Substitutions in a minibinder against an Arthrobacter MarR regulator

The target is a MarR family transcriptional regulator from Arthrobacter.

Target sequence: MEITDYASFKLHQATALLDRVVDNYLRTHYGIRYAPFLLLLISKVIGPATQQRLATALDVSRASVTQRIGALKEQGLLSVVPDPADSRAHLVALTEAGERLVDSAWAGLDRDLAAVEEGVDERLLAAQLDRLIGNLLNVLEAQGGTQPVKARRKGSGDGTA

Starting minibinder: MSLLAEAARAYAERKIEEAARRFNERVDDEELKERVEEIAERVMKLIEGSLRDGHMTFTLVAAFVAYVDDVADDDRRRRRRRRRRR

Co-folded model of the target and the binder:
């Protein structure tokens, strides 16, 4: 087994575990799961948008977005209203409660999960990740030039070899 | 702020700037360019506050890129329809 193969495995594992830590935190403190939280976060970023636009931005099916919106609307975190410019189109937007939840959870993740980095040599890790990222970007440029980097499933580095 | 968080932010800034530059090359509509720039600033502000989840930061950046490409594709389709009509 190559040294780089071992580190690549650990990188995937660390990412998956971090997602679980964040999901558990959000569930425990805010009553929301990771995937619905991402929908709120994207809604905050792009503003009022159609369900199709959100599905495209999140790289998920329209049906998946519809299910998440239903639950979040019942929690009072999203609204779905007719587009003023086209009454047959509907826009998804954060409510004030949704805005507050996103802001609070975002700040809380930074504040309350500091233990994740405990005992980690941050300078060494960051330097090595910078080198790895730079190398990956160079390889991608050589492979496609102007092609966009593929969206990837959580914990998968498909297409890097 | 940790060095890991600084690396994640630097990566995110590069990707966001790259996507915005590509958008500006494909789209001439100044209002769309302003909207994309405002959204890019919102993404940068959001990632400033979360230093513990690089995957969430990466997901935000990927979503921004996908959104920007989708808006550019819609603009191109509208331009093609207008040209066909003369």
């Amino acid at each position: 087994m190559e040294i780089t193969d071992y580190a690549s495995f650990k990188l995937h594992q660390a990412t998956a575990l971090l997602d679980r830590v964040v999901d558990n935190y959000l569930r425990t403190h805010y009553g929301i799961r990771y995937a619905p939280f991402l929908l709120l976060l994207i809604s905050k970023v792009i503003g009022p948008a159609t369900q199709q636009r959100l599905a495209t931005a999140l790289d998920v099916s329209r049906a998946s977005v519809t299910q998440r919106i239903g639950a979040l609307k019942e929690q009072g975190l999203l609204s779905v209203v007719p587009d003023p410019a086209d009454s047959r189109a509907h826009l998804v937007a954060l409510t004030e409660a949704g805005e507050r939840l996103v802001d609070s959870a975002w700040a809380g993740l930074d504040r309350d999960l500091a233990a994740v980095e405990e005992g980690v040599d941050e300078r060494l890790l960051a330097a090595q990740l910078d080198r790895l990222i730079g190398n990956l970007l160079n390889v991608l440029e050589a492979q496609g030039g102007t092609q966009p980097v593929k969206a990837r499933r959580k914990g998968s580095g498909d297409g890097t070899a | 702020m940790s060095l890991l968080a600084e690396a994640a932010r630097a990566y995110a800034e590069r990707k966001i700037e790259e996507a915005a530059r590509r958008f500006n090359e494909r789209v001439d509509d100044e209002e769309l360019k302003e909207r994309v720039e405002e959204i890019a600033e919102r993404v940068m502000k959001l990632i400033e506050g979360s230093l513990r989840d690089g995957h969430m930061t990466f997901t935000l950046v990927a979503a921004f890129v996908a959104y920007v490409d989708d808006v550019a594709d819609d603009d191109r389709r509208r331009r093609r329809r207008r040209r066909r009509r003369r």

All structures and outcomes here are computed predictions, and none has been tested experimentally.

1. The first candidate combines L46E, I47M, L60V and D70T, for a large predicted loss against the starting design. It cannot be placed reliably on the target. Originally, binder Leu46 and Leu60 both lie against target Leu41 and Trp106, while binder Asp70 forms a salt bridge with target Arg53. Disturbing both the hydrophobic patch and the charge pair may be responsible. The starting design remains the current lead.

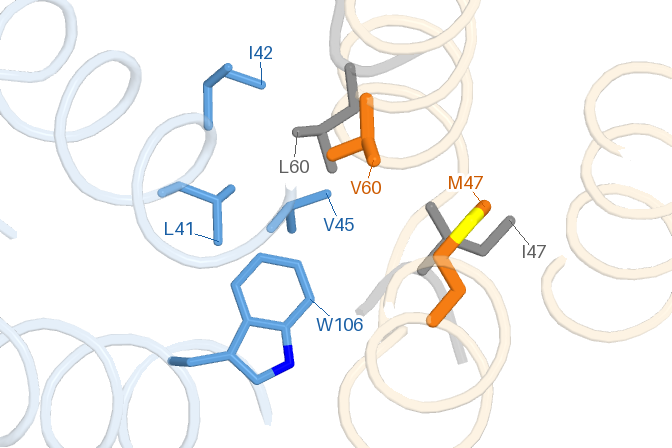
L60V and I47M near target Leu41, Ile42, Val45 and Trp106, with old side chains gray, new ones orange and target residues blue. In every panel, a dashed line is a polar contact in that particular model; some don't hold up in repeat predictions, and the text doesn't count them.

2. R52H and D53L, in the binder's loop, give a predicted gain. His52 gives up the arginine's salt bridges to target Asp110 and Glu117 but still hydrogen-bonds to the Asp110 backbone. Leu53, like the aspartate before it, only grazes the target, though removing an acid from this acidic neighborhood may help. Both substitutions enter the current lead.

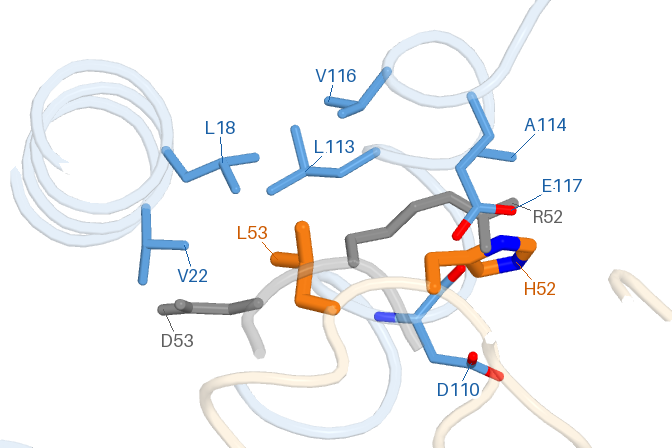
R52H and D53L with target Val22, Asp110, Leu113, Ala114 and Glu117.

3. Y11W with M56L yields a predicted gain, and both are kept. Binder position 11 has no stable target contact before or after, and Leu56, in helix 3, touches target Tyr34 and Trp106 just as methionine does. Binder His55 picks up a hydrogen bond to target Asp19, but the substituted residues' own contacts do not explain the result.

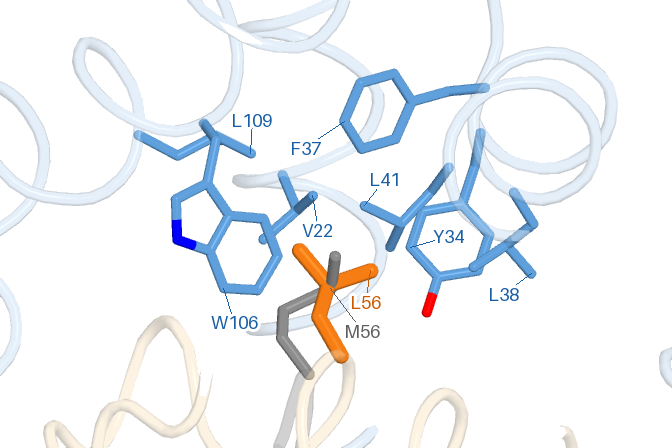
M56L among target Tyr34, Phe37, Leu38, Trp106 and Leu109.

4. R42K and L56R bring a large predicted loss. In helix 2, Lys42 lacks the arginine's hydrogen bond to the backbone of target Val45. Arg56 leaves target Tyr34 and forms a salt bridge with Asp110, while the binder shifts and its His52 loses several contacts. A new charge pair may be poor compensation for disturbing a hydrophobic site.

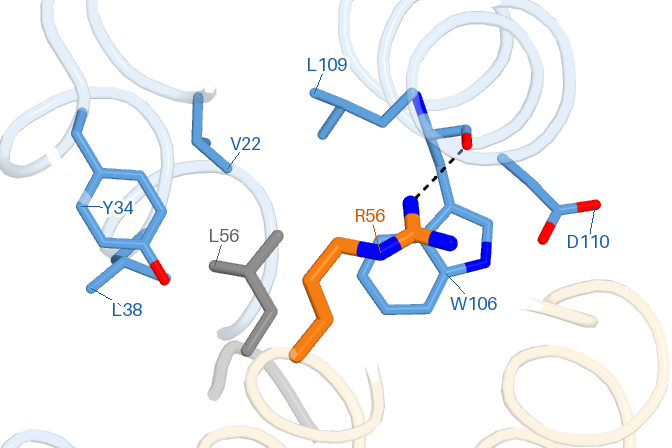
L56R with target Tyr34, Trp106, Leu109 and Asp110.

5. With S2T and L60K, the predicted loss is large, and no dependable binding position emerges. Binder Ser2 has no consistent contact in the current lead, whereas Leu60 rests on target Val45. Placing lysine's charge against that nonpolar surface is the likelier cause.

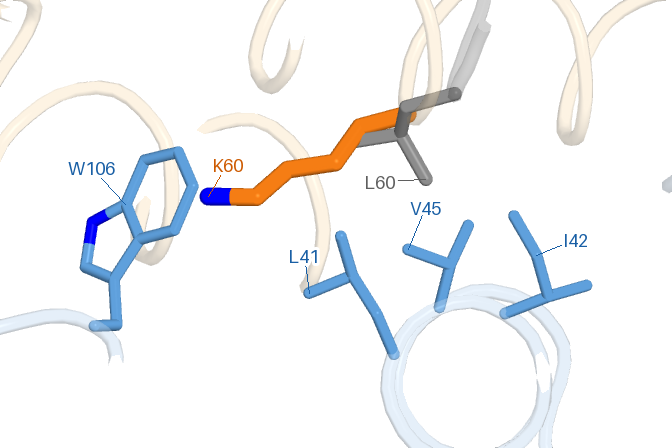
L60K near target Leu41, Ile42, Val45 and Trp106.

6. Pairing L56W with D70N produces a predicted loss. Trp56 reaches beyond the leucine's partners to target Val22, Phe37, Leu41 and Leu109, yet binder His52 loses hydrogen bonds, perhaps because the bulky ring displaces the loop. Asn70 can hydrogen-bond to target Arg53 but lacks the charge for a salt bridge. Touching more residues need not improve a design.

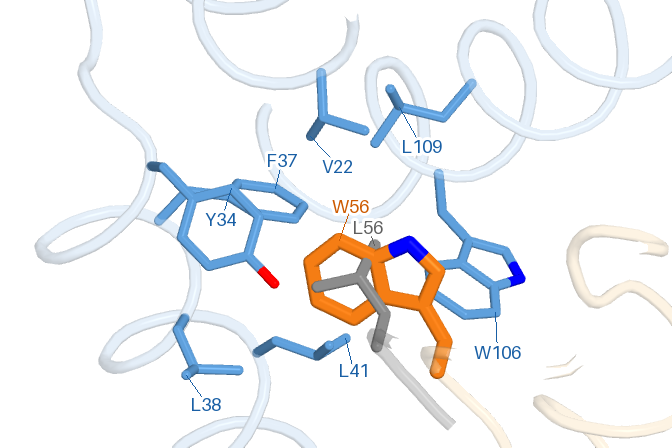
L56W among target Val22, Tyr34, Phe37, Leu41, Trp106 and Leu109.

7. A63F and A66L, both in helix 3, lead to a large predicted loss. Binder Ala63 fits against target Ile42 and Ala57, whereas Phe63 keeps only Ile42. Leu66 now presses on Ala57, and binder His52 again loses hydrogen bonds. The helix may lie too close to the target here to accept larger side chains.

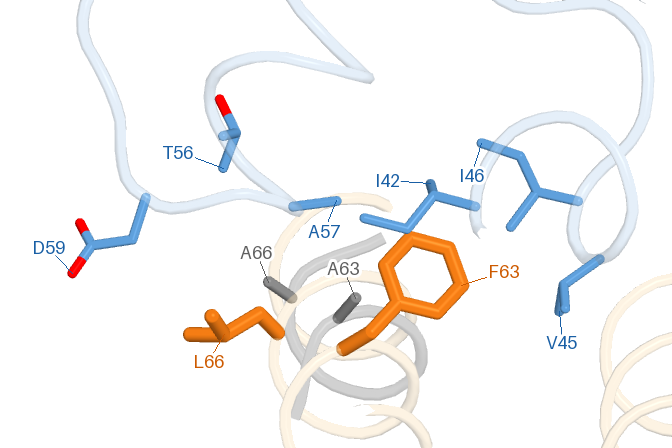
A63F and A66L facing target Ile42, Val45, Ile46, Thr56 and Ala57.

8. L46F and A62Q deliver a predicted gain. In helix 2, binder Leu46 touches only target Trp106, but Phe46 also covers Leu41, Lys44 and Val45. Binder position 62 stays clear of the target, so the aromatic ring filling this largely hydrophobic patch is the more plausible explanation. Both are carried forward.

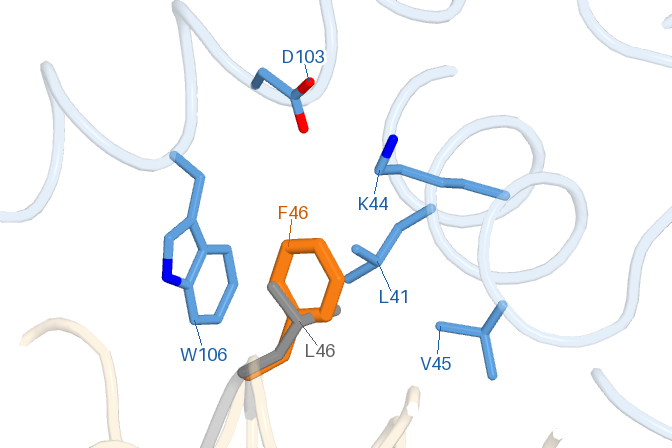
L46F with target Leu41, Lys44, Val45 and Trp106.

9. The candidate carrying I39L and L53M shows a predicted loss. Binder position 39 still meets target Ile46. Met53 retains the partners that leucine has in the current lead, target Trp106, Leu109 and Asp110. Binder Leu56 slips off target Leu38, but otherwise the contacts offer little explanation.

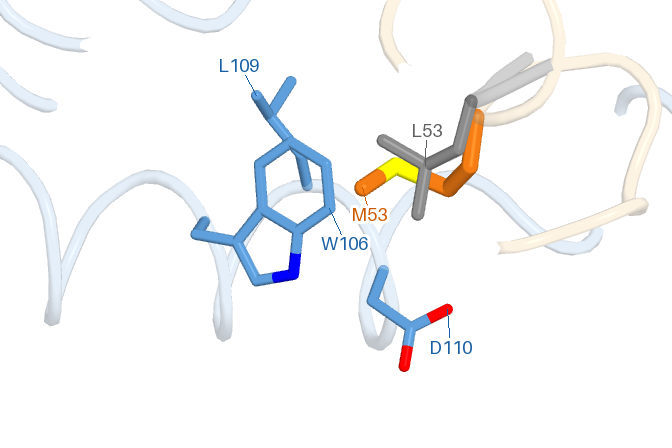
L53M beside target Trp106, Leu109 and Asp110.

10. E48D with L56M leaves the prediction essentially unchanged. The shorter Asp48 withdraws from target Trp106 and from the like charge of Asp110. Met56 trades target Tyr34 and Leu38 for Phe37 and Leu109, keeping Trp106. These exchanges may cancel, and the current lead stands.

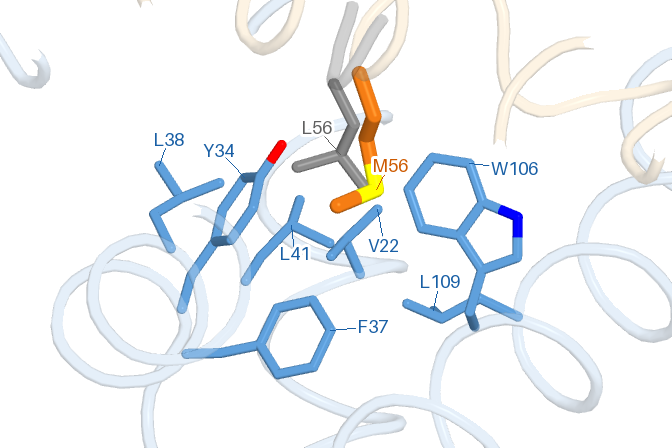
L56M among target Tyr34, Phe37, Leu38, Trp106 and Leu109.

11. I39L and L53M return alongside L60I and D74K, and the result is a large predicted loss. Since the first two cost less in candidate 9, the added pair appears to deepen the damage. Ile60 extends from target Val45 to Leu41 and Trp106, but Lys74 turns a salt bridge with target Arg53 into an encounter between positive charges. That repulsion is the main suspect.

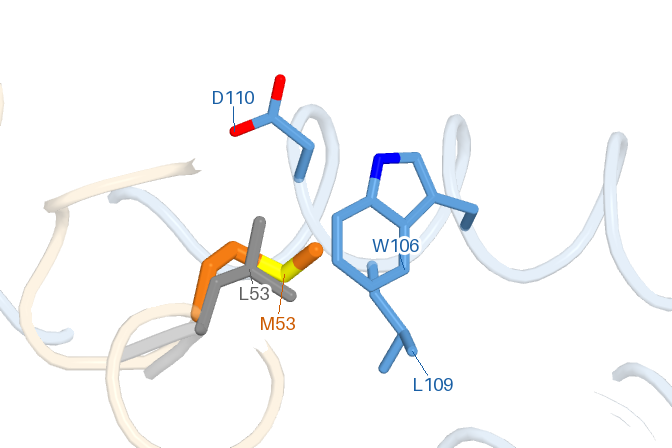
L53M next to target Trp106, Leu109 and Asp110.

12. A predicted loss follows from E48A and L56V. Ala48 no longer touches target Trp106, and Val56 keeps Tyr34 and Trp106 but misses Leu38. Position 48 also disengages in candidate 10 with no net cost, which suggests that valine is too short for this site.

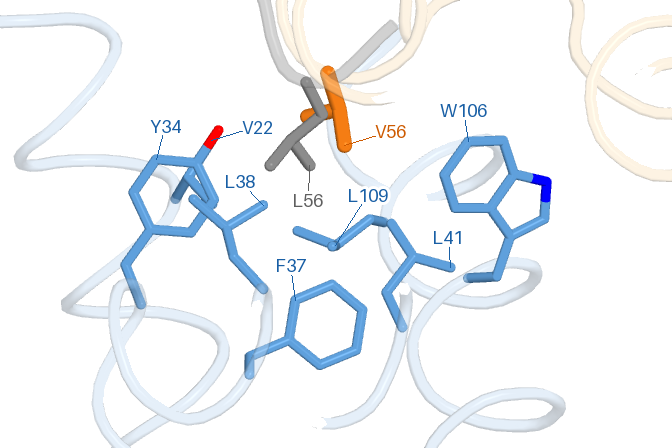
L56V among target Tyr34, Phe37, Leu38, Trp106 and Leu109.

13. Together, I39A, L51D, T57V and L60M make a predicted gain. Ala39 moves from target Ile46 to Val45, and binder position 51 switches its backbone hydrogen bond from target Glu117 to Asp110. Val57 settles onto target Trp106, which threonine only brushes, and Met60 adds Leu41 and Trp106 to the leucine's Val45 contact. Fuller burial of the tryptophan may help, though no single substitution can be credited. All four join the current lead.

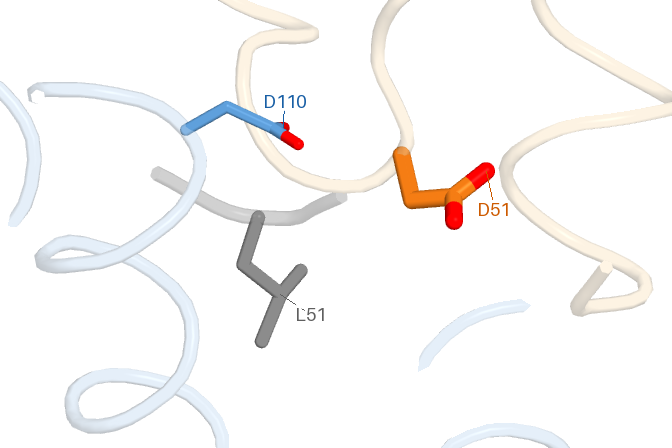
L51D near target Asp110, with the old binder superimposed on the new pose.

14. F46L plus D51W results in a large predicted loss. Leu46 keeps target Leu41 and Trp106 but surrenders Lys44, Val45, Val102 and a backbone hydrogen bond to Trp106. Trp51 loses the backbone hydrogen bond to target Asp110 and only skims Glu117, so its bulk seems to buy little.

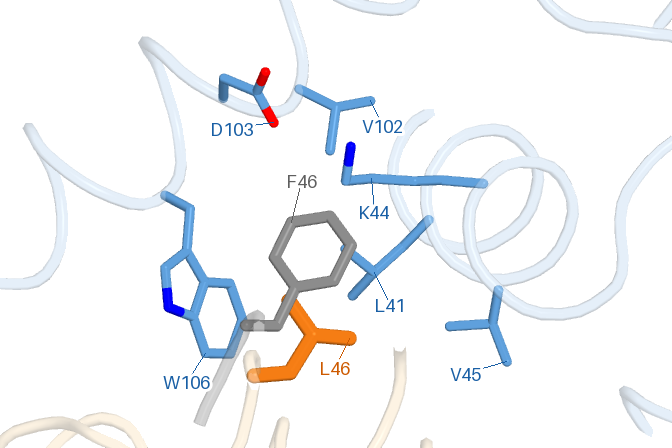
F46L facing target Leu41, Lys44, Val45, Val102 and Trp106.

15. A39I and F46L restore two starting residues, at a predicted loss. Ile39 adds target Ile46 to its Val45 contact, but Leu46 holds only Trp106, and binder Val57 comes away from that tryptophan. Read with candidates 8 and 14, this supports phenylalanine at binder position 46.

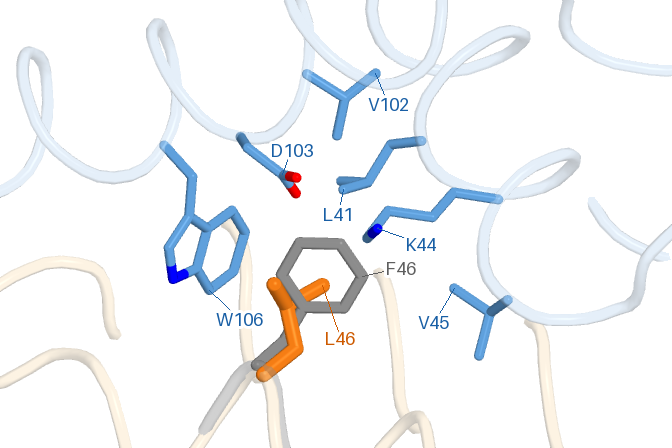
F46L with target Leu41, Lys44, Val45, Val102 and Trp106.

16. For A39K and R42S, the outcome is a predicted loss. Lys39 leaves target Val45 and hydrogen-bonds to the backbone of Ile46 and Gly47. Ser42, however, loses the arginine's bonds to the backbone of target Lys44 and Val45, presumably because it is too short. The current lead is retained.

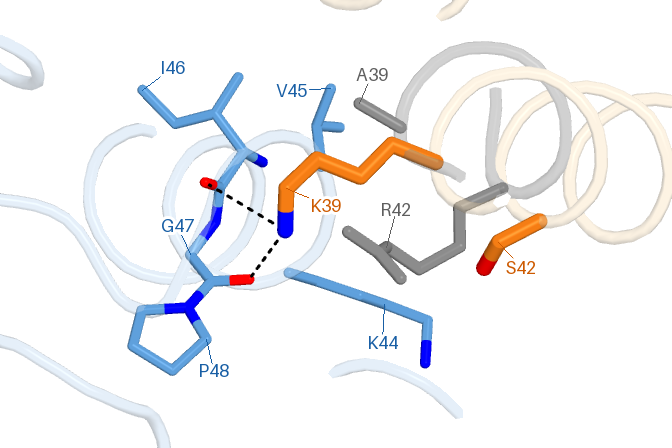
A39K and R42S near target Lys44, Val45, Ile46 and Gly47.

Candidate 13 is the best design overall, with a confidently modelled interface and a large predicted gain over the start. It carries Y11W, I39A, L46F, L51D, R52H, D53L, M56L, T57V, L60M and A62Q.

Final minibinder: MSLLAEAARAWAERKIEEAARRFNERVDDEELKERVEEAAERVMKFIEGSDHLGHLVFTMVQAFVAYVDDVADDDRRRRRRRRRRR

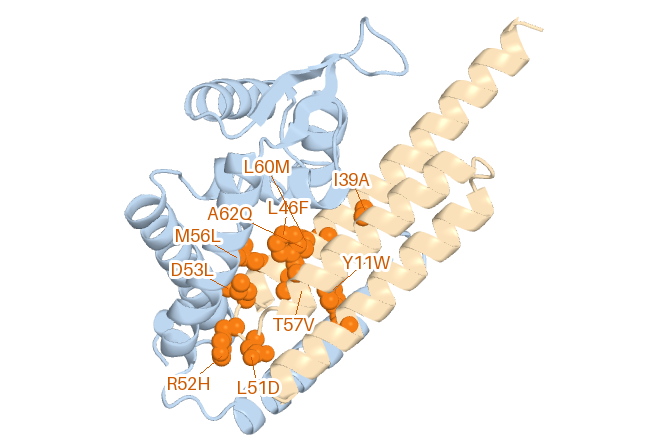
The final complex, with the target pale blue, the binder pale orange and side chains that differ from the start as orange spheres.

The predictions favor a binder that covers target Trp106 and the hydrophobic surface of Tyr34, Leu41, Val45 and Leu109. That means an aromatic ring at binder position 46, medium-sized nonpolar side chains at 53, 56 and 60, and valine at 57. Around this core, they favor binder Arg42 bonding to the target backbone at Lys44 and Val45, His52 against target Asp110 and Glu117, small residues at 63 and 66, and acids at 70 and 74 facing target Arg53.

Because substitutions always come in groups, these individual preferences are inferences. The predictions argue against charges at binder positions 46, 56 and 60, a very bulky or short residue at 56, larger side chains at 63 and 66, and a positive charge opposite target Arg53.